# Design review: a nanobody against a bacterial HNH endonuclease

Target, a bacterial HNH endonuclease or one domain of it: MAMARHKSRRDFLTGEDFLKAEREKARKLRQTKWWRRKCASGICYYCGRKFKPSELTMDHLIPLAQGGKSVRENLVPACKECNNKKKYLMPWEWDEYLARLKGGTNES

Starting nanobody, numbered sequentially along the chain: QVQLVESGGGLVQPGGSLRLSCAASGFKFSYYAVNWYRQVPGQGLEWVTSIKGSKGKIYADSVKGRFTVSRDNPKSTVSLQMNSLKPEDTGVYYCMAIDYKSSDDFHWGQGTQVTVSS

A model of the two together, with the target as the first chain:
Amino acid sequence: MAMARHKSRRDFLTGEDFLKAEREKARKLRQTKWWRRKCASGICYYCGRKFKPSELTMDHLIPLAQGGKSVRENLVPACKECNNKKKYLMPWEWDEYLARLKGGTNES
Amino acid sequence: QVQLVESGGGLVQPGGSLRLSCAASGFKFSYYAVNWYRQVPGQGLEWVTSIKGSKGKIYADSVKGRFTVSRDNPKSTVSLQMNSLKPEDTGVYYCMAIDYKSSDDFHWGQGTQVTVSS
């Protein structure tokens, strides 16, 4: 444990310990009244379409694997379609996808 | 050669401002999310802010409202505007770029010192 530079910068950002801790924070936040209220309208953050609250997932605007954190400003309700497309699209393709749907959404 | 270089650090009084820059070369910068971390000697890295694409920005609670991150993909740079600086903002600031498709493809800068002291 006391090795010099034992905790590489990679471990602080994408290491198992950091990802596990951030996932646990997200799990706890999902159990809160704050998250329940955020899903209550049924509105997907990205596309603006309405779903049953139970159909919305907790999505990290900036994924944990890319250095995002489980903080309230990084957590939005998303439908499965948008969550899936965000995972596979580059940011500029993602921006075009959202613009085609309706524009004016609060994507980030 | 892949490079990520921070600049703009320095000594500033409490309440002052600094603008840090993180300049990238040798990789397709637009394919990377960028993170800012800071470190006080003897302590671990503290996450400060993250930016993905042009619109995805998040901040640590301790800097929210005071710091603003932005990126300029044509110039391959990220900037961190730091306002209303406090002594607890003192530390070495690092930028880190990580590929959208592979978390194993990342680059760290060398760091730039920010000192906030009366």
């Amino acid at each position: 444990m006391a090795m010099a530079r034992h905790k590489s910068r990679r471990d602080f950002l994408t290491g198992e310990d950091f990802l596990k801790a951030e996932r646990e924070k997200a799990r706890k936040l999902r159990q809160t009244k704050w998250w329940r209220r955020k899903c209550a309208s049924g509105i997907c953050y990205y596309c603006g379409r309405k779903f049953k609250p139970s159909e919305l997932t907790m999505d990290h605007l900036i994924p944990l694997a890319q250095g995002g954190k489980s903080v309230r400003e990084n957590l939005v309700p998303a439908c499965k379609e948008c969550n899936n497309k965000k995972k596979y699209l580059m940011p500029w393709e993602w921006d075009e996808y959202l613009a085609r749907l309706k524009g004016g959404t609060n994507e980030s | 050669q892949v490079q990520l270089v921070e600049s703009g650090g320095g000594l500033v009084q409490p309440g002052g401002s600094l603008r840090l820059s993180c300049a990238a070369s040798g990789f397709k910068f637009s394919y990377y999310a960028v993170n800012w971390y800071r470190q006080v000697p003897g302590q671990g890295l503290e996450w400060v802010t993250s930016i993905k694409g042009s619109k995805g920005k998040i901040y640590a609670d301790s800097v929210k409202g005071r710091f603003t991150v932005s990126r300029d993909n044509p110039k391959s740079t990220v900037s961190l505007q730091m306002n209303s600086l406090k002594p607890e903002d003192t530390g070495v600031y690092y930028c880190m770029a990580i590929d959208y498709k592979s978390s194993d493809d990342f680059h760290w800068g060398q760091g730039t010192q920010v000192t906030v002291s009366s």

All structures and outcomes here are computed rather than measured, and real binding may differ.

## 1. S30D, I58D, D104L

These mutations touch one position in each CDR of the starting nanobody, which has no reliable pose on the target. The design underperforms in silico and is dropped. Its placement is also uncertain, so contacts cannot explain the result.

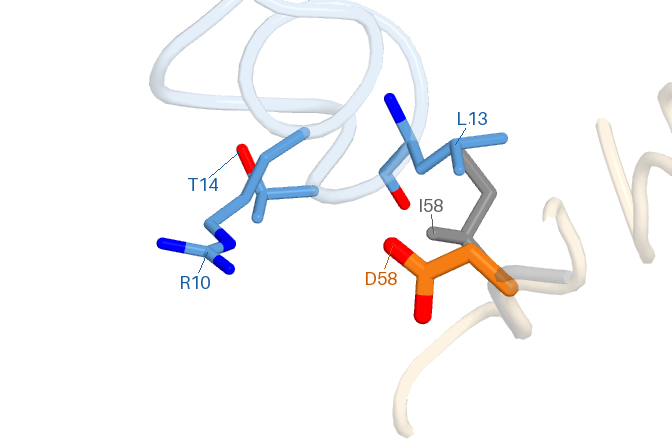
I58D near target Arg10, Leu13 and Thr14, with the old side chain gray, the new one orange and target residues blue. Only one of the repeated predictions is pictured each time, with dashes for its possible hydrogen bonds; the discussion ignores those that don't recur across predictions.

## 2. M96L, I98T, Y100H

Three CDR3 residues with no established contacts change together, making the loop more polar. The predicted effect is negative, and the starting sequence stays. No credible binding mode emerges to suggest why.

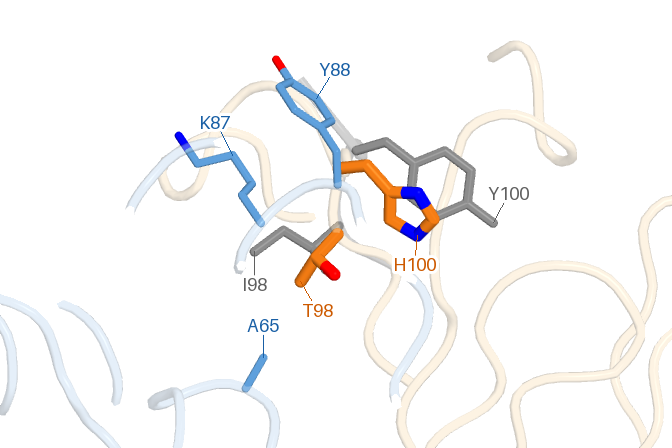
Y100H and I98T with target Ala65, Lys87 and Tyr88.

## 3. Y31H, G56S, I58L

Tyr31 in CDR1 is replaced along with Gly56 and Ile58 in CDR2, all without known partners. The combination is computed to be unfavorable and is set aside, again with no dependable structure to interpret.

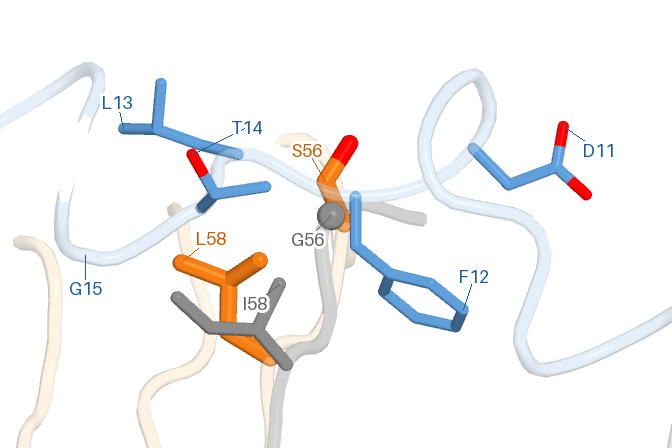
I58L and G56S beside target Asp11 through Gly15.

## 4. S30Y, Y59R

In the still unplaced nanobody, CDR1 gains an aromatic ring at position 30, and CDR2 trades Tyr59 for a positive charge. The predicted effect is strongly positive, and this becomes the working design.

A defined pose appears. Tyr30 rests against target Asp95 and hydrogen-bonds to it, while Arg59 makes a salt bridge and a backbone hydrogen bond with target Glu73. Engaging two acidic residues on separate helices plausibly orients the nanobody, though neither mutation can be credited alone.

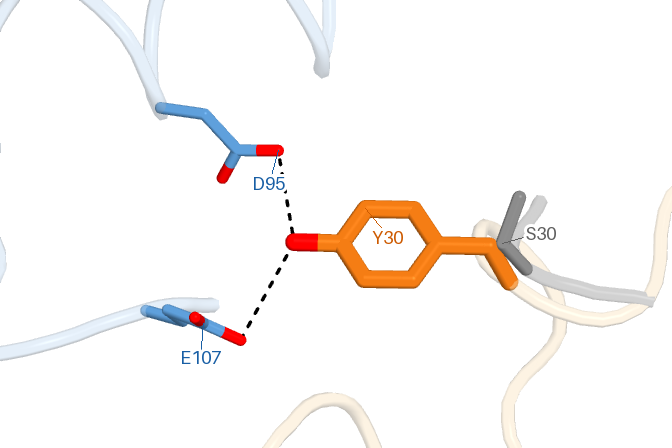
S30Y with target Asp95 and Glu107.

## 5. Y30A, K57L, Y100L

Aliphatic side chains replace Tyr30, which bonds to target Asp95; Lys57, which grazes target Glu73; and Tyr100, which lies against target Met90 and Pro91. The design underperforms badly in silico and is discarded. The pose becomes uncertain, possibly because two aromatic contacts disappear at once with nothing to compensate.

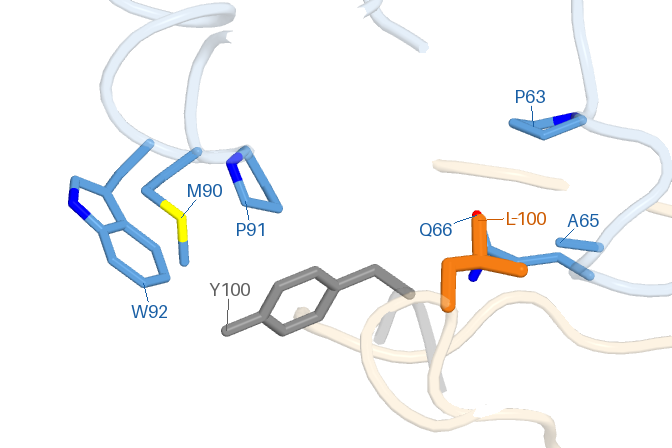
Y100L near target Gln66, Met90, Pro91 and Trp92.

## 6. Y30F, Y31V, I58L

Tyr30, the partner of target Asp95, loses its hydroxyl. Valine replaces Tyr31, which covers target Pro91 and Trp92 and bonds through its backbone to Gln66. Leucine replaces Ile58, seated among target Ile62, Glu73 and Asn74.

The set is expected to reduce affinity sharply and is not kept. No reliable pose remains. Valine may be too small to cover the proline and tryptophan rings, and leucine branches differently from isoleucine, but these effects cannot be separated.

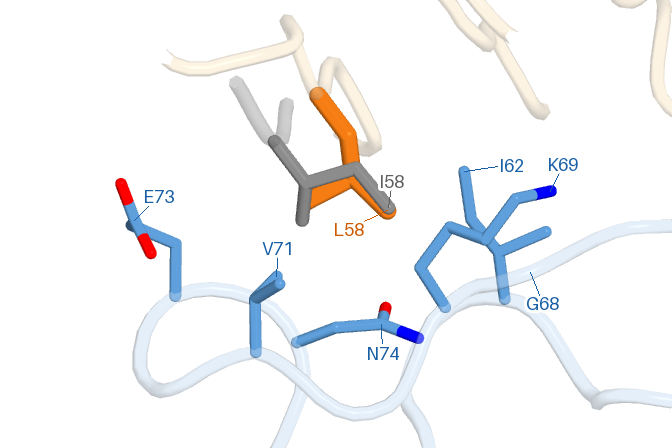
I58L among target Ile62, Val71, Glu73 and Asn74.

## 7. N35R, D104N, F106V

Before mutation, Asn35 in CDR1 hydrogen-bonds to the backbone of target Gln66. In CDR3, Phe106 leans on target Lys7, and Asp104 has no regular partner. The changes are computed to be highly unfavorable, leaving the working design in place. The variant has no settled position, perhaps because arginine is too long for a site where a short amide meets the target's backbone.

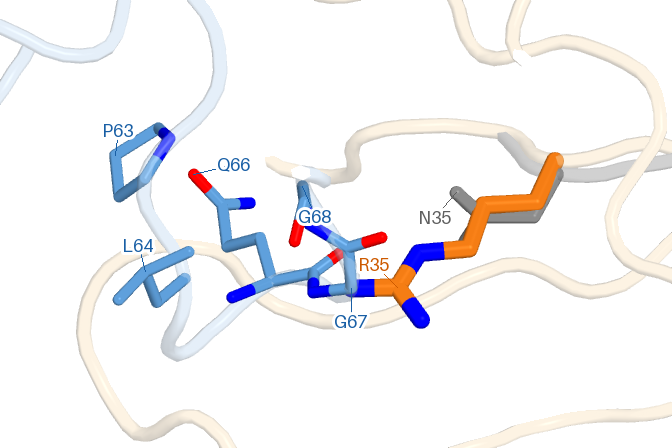
N35R beside target Leu64, Gln66, Gly67 and Gly68.

## 8. I51V, I58R, D104N

Ile51, which only brushes target Ile62, shrinks. Ile58, against target Ile62, Glu73 and Asn74, becomes charged, and the unpartnered Asp104 becomes neutral. A large negative effect is predicted, and the design is dropped. Confidence in the pose vanishes. Despite the nearby glutamate, position 58 may need compact hydrophobic packing more than a positive charge, although the other mutations could contribute.

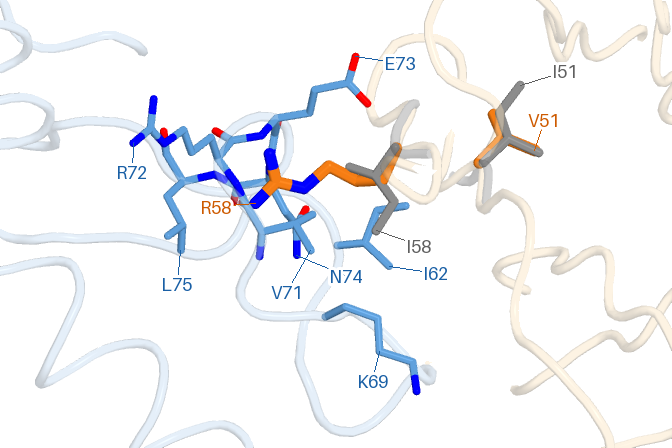
I58R and I51V with target Ile62, Val71, Glu73 and Asn74.

## 9. Y30F, Y31K

Two adjacent CDR1 tyrosines change: Tyr30, on target Asp95, and Tyr31, on target Pro91, Trp92 and Gln66. In silico, the pair underperforms by a wide margin and is rejected.

The nanobody shifts, bringing Phe30 against target Trp92 and leaving Lys31 without a lasting contact. Its Lys101 gains a hydrogen bond to the backbone of target Tyr88, but its Ala33 leaves target Gln66. A flexible, charged lysine is probably a poor substitute for a ring on the proline and tryptophan surface.

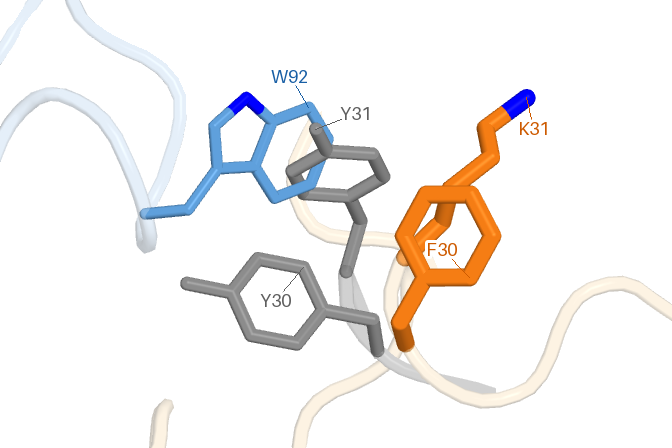
Y31K and Y30F with target Trp92.

## 10. I58V, D104S

Ile58 gives up one carbon where it meets target Ile62, Glu73 and Asn74, and Asp104, with no persistent contact, becomes serine. These mutations are expected to reduce affinity greatly, and neither is retained. The complex is no longer modelled with confidence. This suggests a close shape requirement at position 58, though an indirect role for Asp104 is also possible.

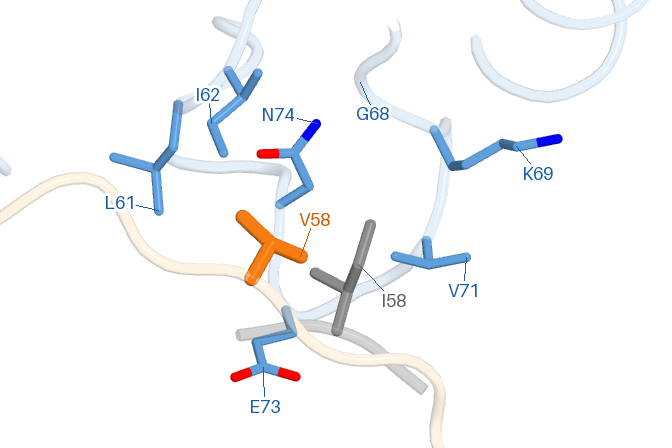
I58V near target Leu61, Ile62, Glu73 and Asn74.

## 11. Y31G, R59K, Y100F

Tyr31 loses the side chain that covers target Pro91 and Trp92. Lysine replaces Arg59 opposite target Glu73, and Tyr100 sheds its hydroxyl near target Met90 and Pro91. The result is computed to be very unfavorable and is abandoned. No trustworthy pose survives. Removing the ring at 31 is the likeliest cause, since the other two changes are conservative.

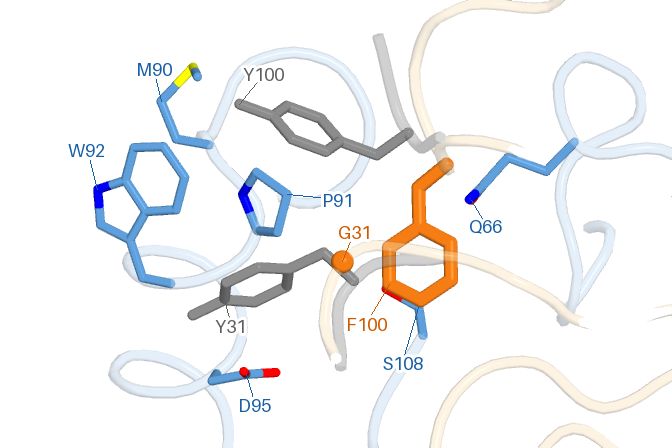
Y100F and Y31G with target Met90, Pro91 and Trp92.

## 12. Y30D, A33T, R59H

This design alters Tyr30, Ala33 and Arg59, which contact target Asp95, Gln66 and Glu73, respectively. The predicted effect is roughly neutral, so the working design stands.

In a shifted pose, Asp30 has no stable partner, but Tyr31 takes over hydrogen bonding to target Asp95. Thr33 adds a hydrogen bond to target Gln66, His59 holds target Glu73 through hydrogen bonds without the salt bridge, and Lys101 reaches target Met90. The gains appear to offset the losses.

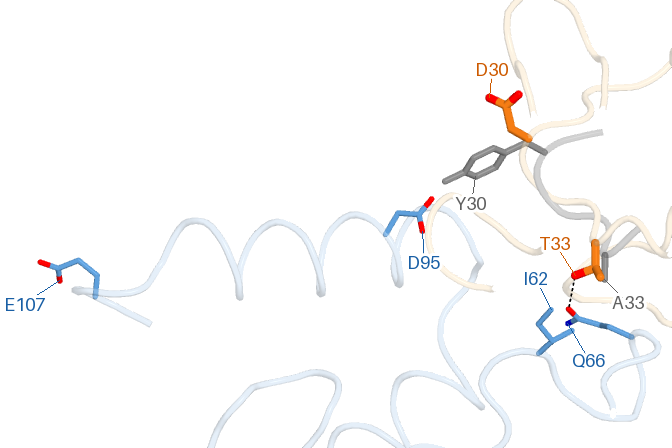
A33T and Y30D with target Ile62, Gln66 and Asp95.

## 13. K52M, I98L, Y100G

Methionine replaces Lys52 in CDR2, which lies along target Ile62, Pro63 and Gln66 and hydrogen-bonds to the last. In CDR3, leucine replaces Ile98, another partner of Gln66, and glycine removes the Tyr100 ring from target Met90 and Pro91. The combination outperforms in silico and becomes the working design.

The pose adjusts. Met52 retains the packing and adds target Pro91, Leu98 stays on Gln66 without its backbone bond, and Gly100 makes no consistent contact. Elsewhere, binder Ala33 gains a backbone bond to Gln66, Asn35 meets target Gly67, Tyr37 meets target Leu13, and Phe106 leaves target Lys7. Uncharged methionine may better suit the nonpolar Ile62 and Pro63, but its share is not isolated.

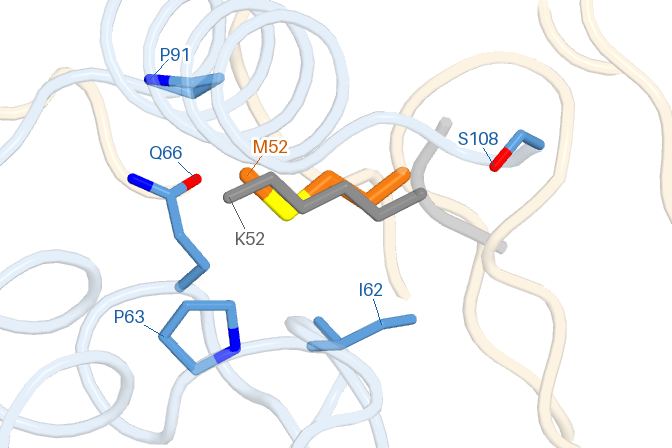
K52M with target Ile62, Pro63, Gln66 and Pro91.

## 14. R59L, L98I, S103F

Leucine replaces Arg59, the salt-bridge partner of target Glu73. Leu98, on target Gln66, reverts to isoleucine, and Ser103, bonded backbone to backbone with target Gly15, becomes phenylalanine. Expected affinity is about unchanged, and the mutations are not adopted.

Leu59 disengages, but binder Lys64 forms its own salt bridge with Glu73. Ile98 recovers the backbone bond to Gln66, and Phe103 spreads over target Thr14, Gly15, Phe18 and Ala65. Together these may make up for the missing arginine.

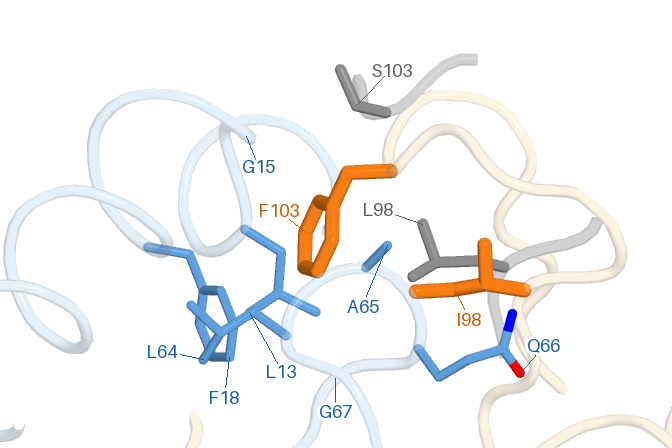
S103F and L98I near target Gly15, Phe18, Ala65 and Gln66.

## 15. Y32R, G56I, F106M

One residue changes in each CDR: Tyr32, against target Gln66; Gly56, just within reach of target Ile62; and Phe106, now on target Leu13, Gly15 and Phe18. The set is expected to enhance affinity and is carried forward as the working design.

As the pose shifts, Ile56 settles against target Leu61 and Ile62, Met106 contacts target Thr14 and Phe18, and Arg32 only skims Gln66. Binder Tyr37 and Met52 lose their packing with Leu13 and Gln66, respectively. Covering a hydrophobic stretch of loop that glycine could not is a plausible benefit, although all three mutations arrive together.

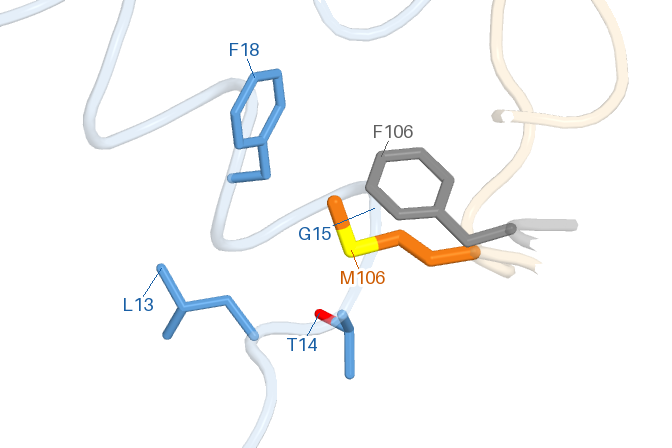
F106M with target Leu13, Thr14, Gly15 and Phe18.

## 16. Y31F, K57H, G100F

Tyr31 loses its hydroxyl at target Pro91 and Trp92. Lys57 and Gly100, in marginal contact with target Glu73 and Ala65 respectively, gain rings. The design performs about equally in silico and is not taken forward.

The pose moves, yet Phe31 still covers Pro91 and Trp92 and adds a backbone bond to target Gln66, suggesting that the ring matters more than the hydroxyl. His57 remains peripheral. Phe100 reaches target Gly15, Glu16, Leu19 and Ala65, and binder Asp105 bonds to the Gly15 backbone. Why these extra contacts bring no net gain is unclear.

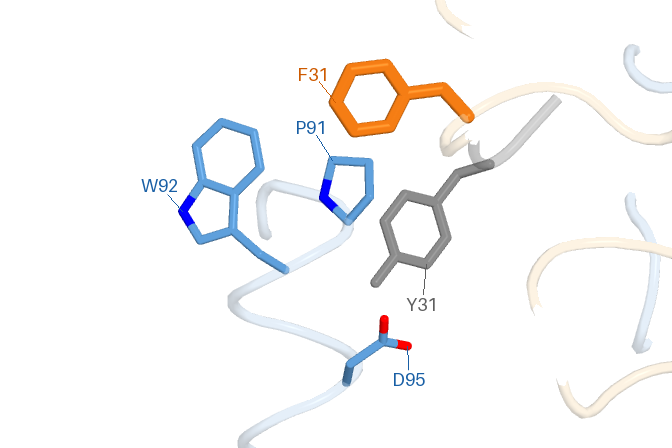
Y31F with target Pro91, Trp92 and Asp95.

## 17. I58K, D104Q, M106N

Polar side chains replace Ile58, against target Ile62, Glu73 and Asn74, and Met106, against target Thr14 and Phe18. Asp104, at the edge of target Thr14 through Glu16, becomes glutamine. The predicted effect is strongly negative, and the working design is retained. The variant cannot be placed reliably, plausibly because two hydrophobic contacts turn polar together.

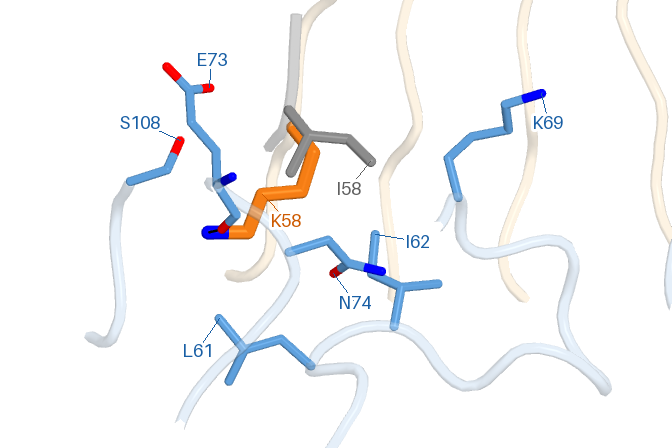
I58K near target Leu61, Ile62, Glu73 and Asn74.

## What the predictions favor

Design 15 is the best overall. It carries S30Y, Y32R, K52M, G56I, Y59R, I98L, Y100G and F106M, far outperforms the start in silico, and has a confidently modelled interface.

Final sequence: QVQLVESGGGLVQPGGSLRLSCAASGFKFYYRAVNWYRQVPGQGLEWVTSIMGSKIKIRADSVKGRFTVSRDNPKSTVSLQMNSLKPEDTGVYYCMALDGKSSDDMHWGQGTQVTVSS

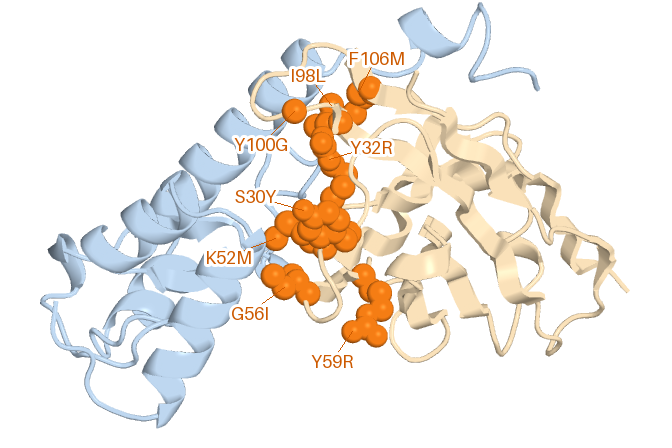
The final complex, with the target pale blue, the binder pale orange and side chains that differ from the start as orange spheres.

The predictions favor a binder built around the target loop from Leu61 to Val71. Hydrophobic side chains at binder positions 52, 56 and 58 converge on target Ile62. Binder Ala33 and Asn35 hydrogen-bond with target Gln66, while Leu98 links that part of the loop to target Phe18. From the framework, Trp47 contacts target Lys69 and Val71, and Tyr94 contacts target Met3.

Around this core, the models prefer an aromatic ring at binder position 31 for target Pro91 and Trp92, and a sizeable nonpolar residue at 106 for target Phe18. Target Glu73 is well served by Arg59, though other polar partners appear able to substitute. Tyr30 and Tyr100 seem dispensable when other contacts compensate.

The predictions argue against removing the ring at 31, placing arginine at 35, or replacing Ile58, even with leucine or valine. Every design that changes Asp104 also underperforms, despite its minimal contact. Each of these cautions is inferred from combined mutations.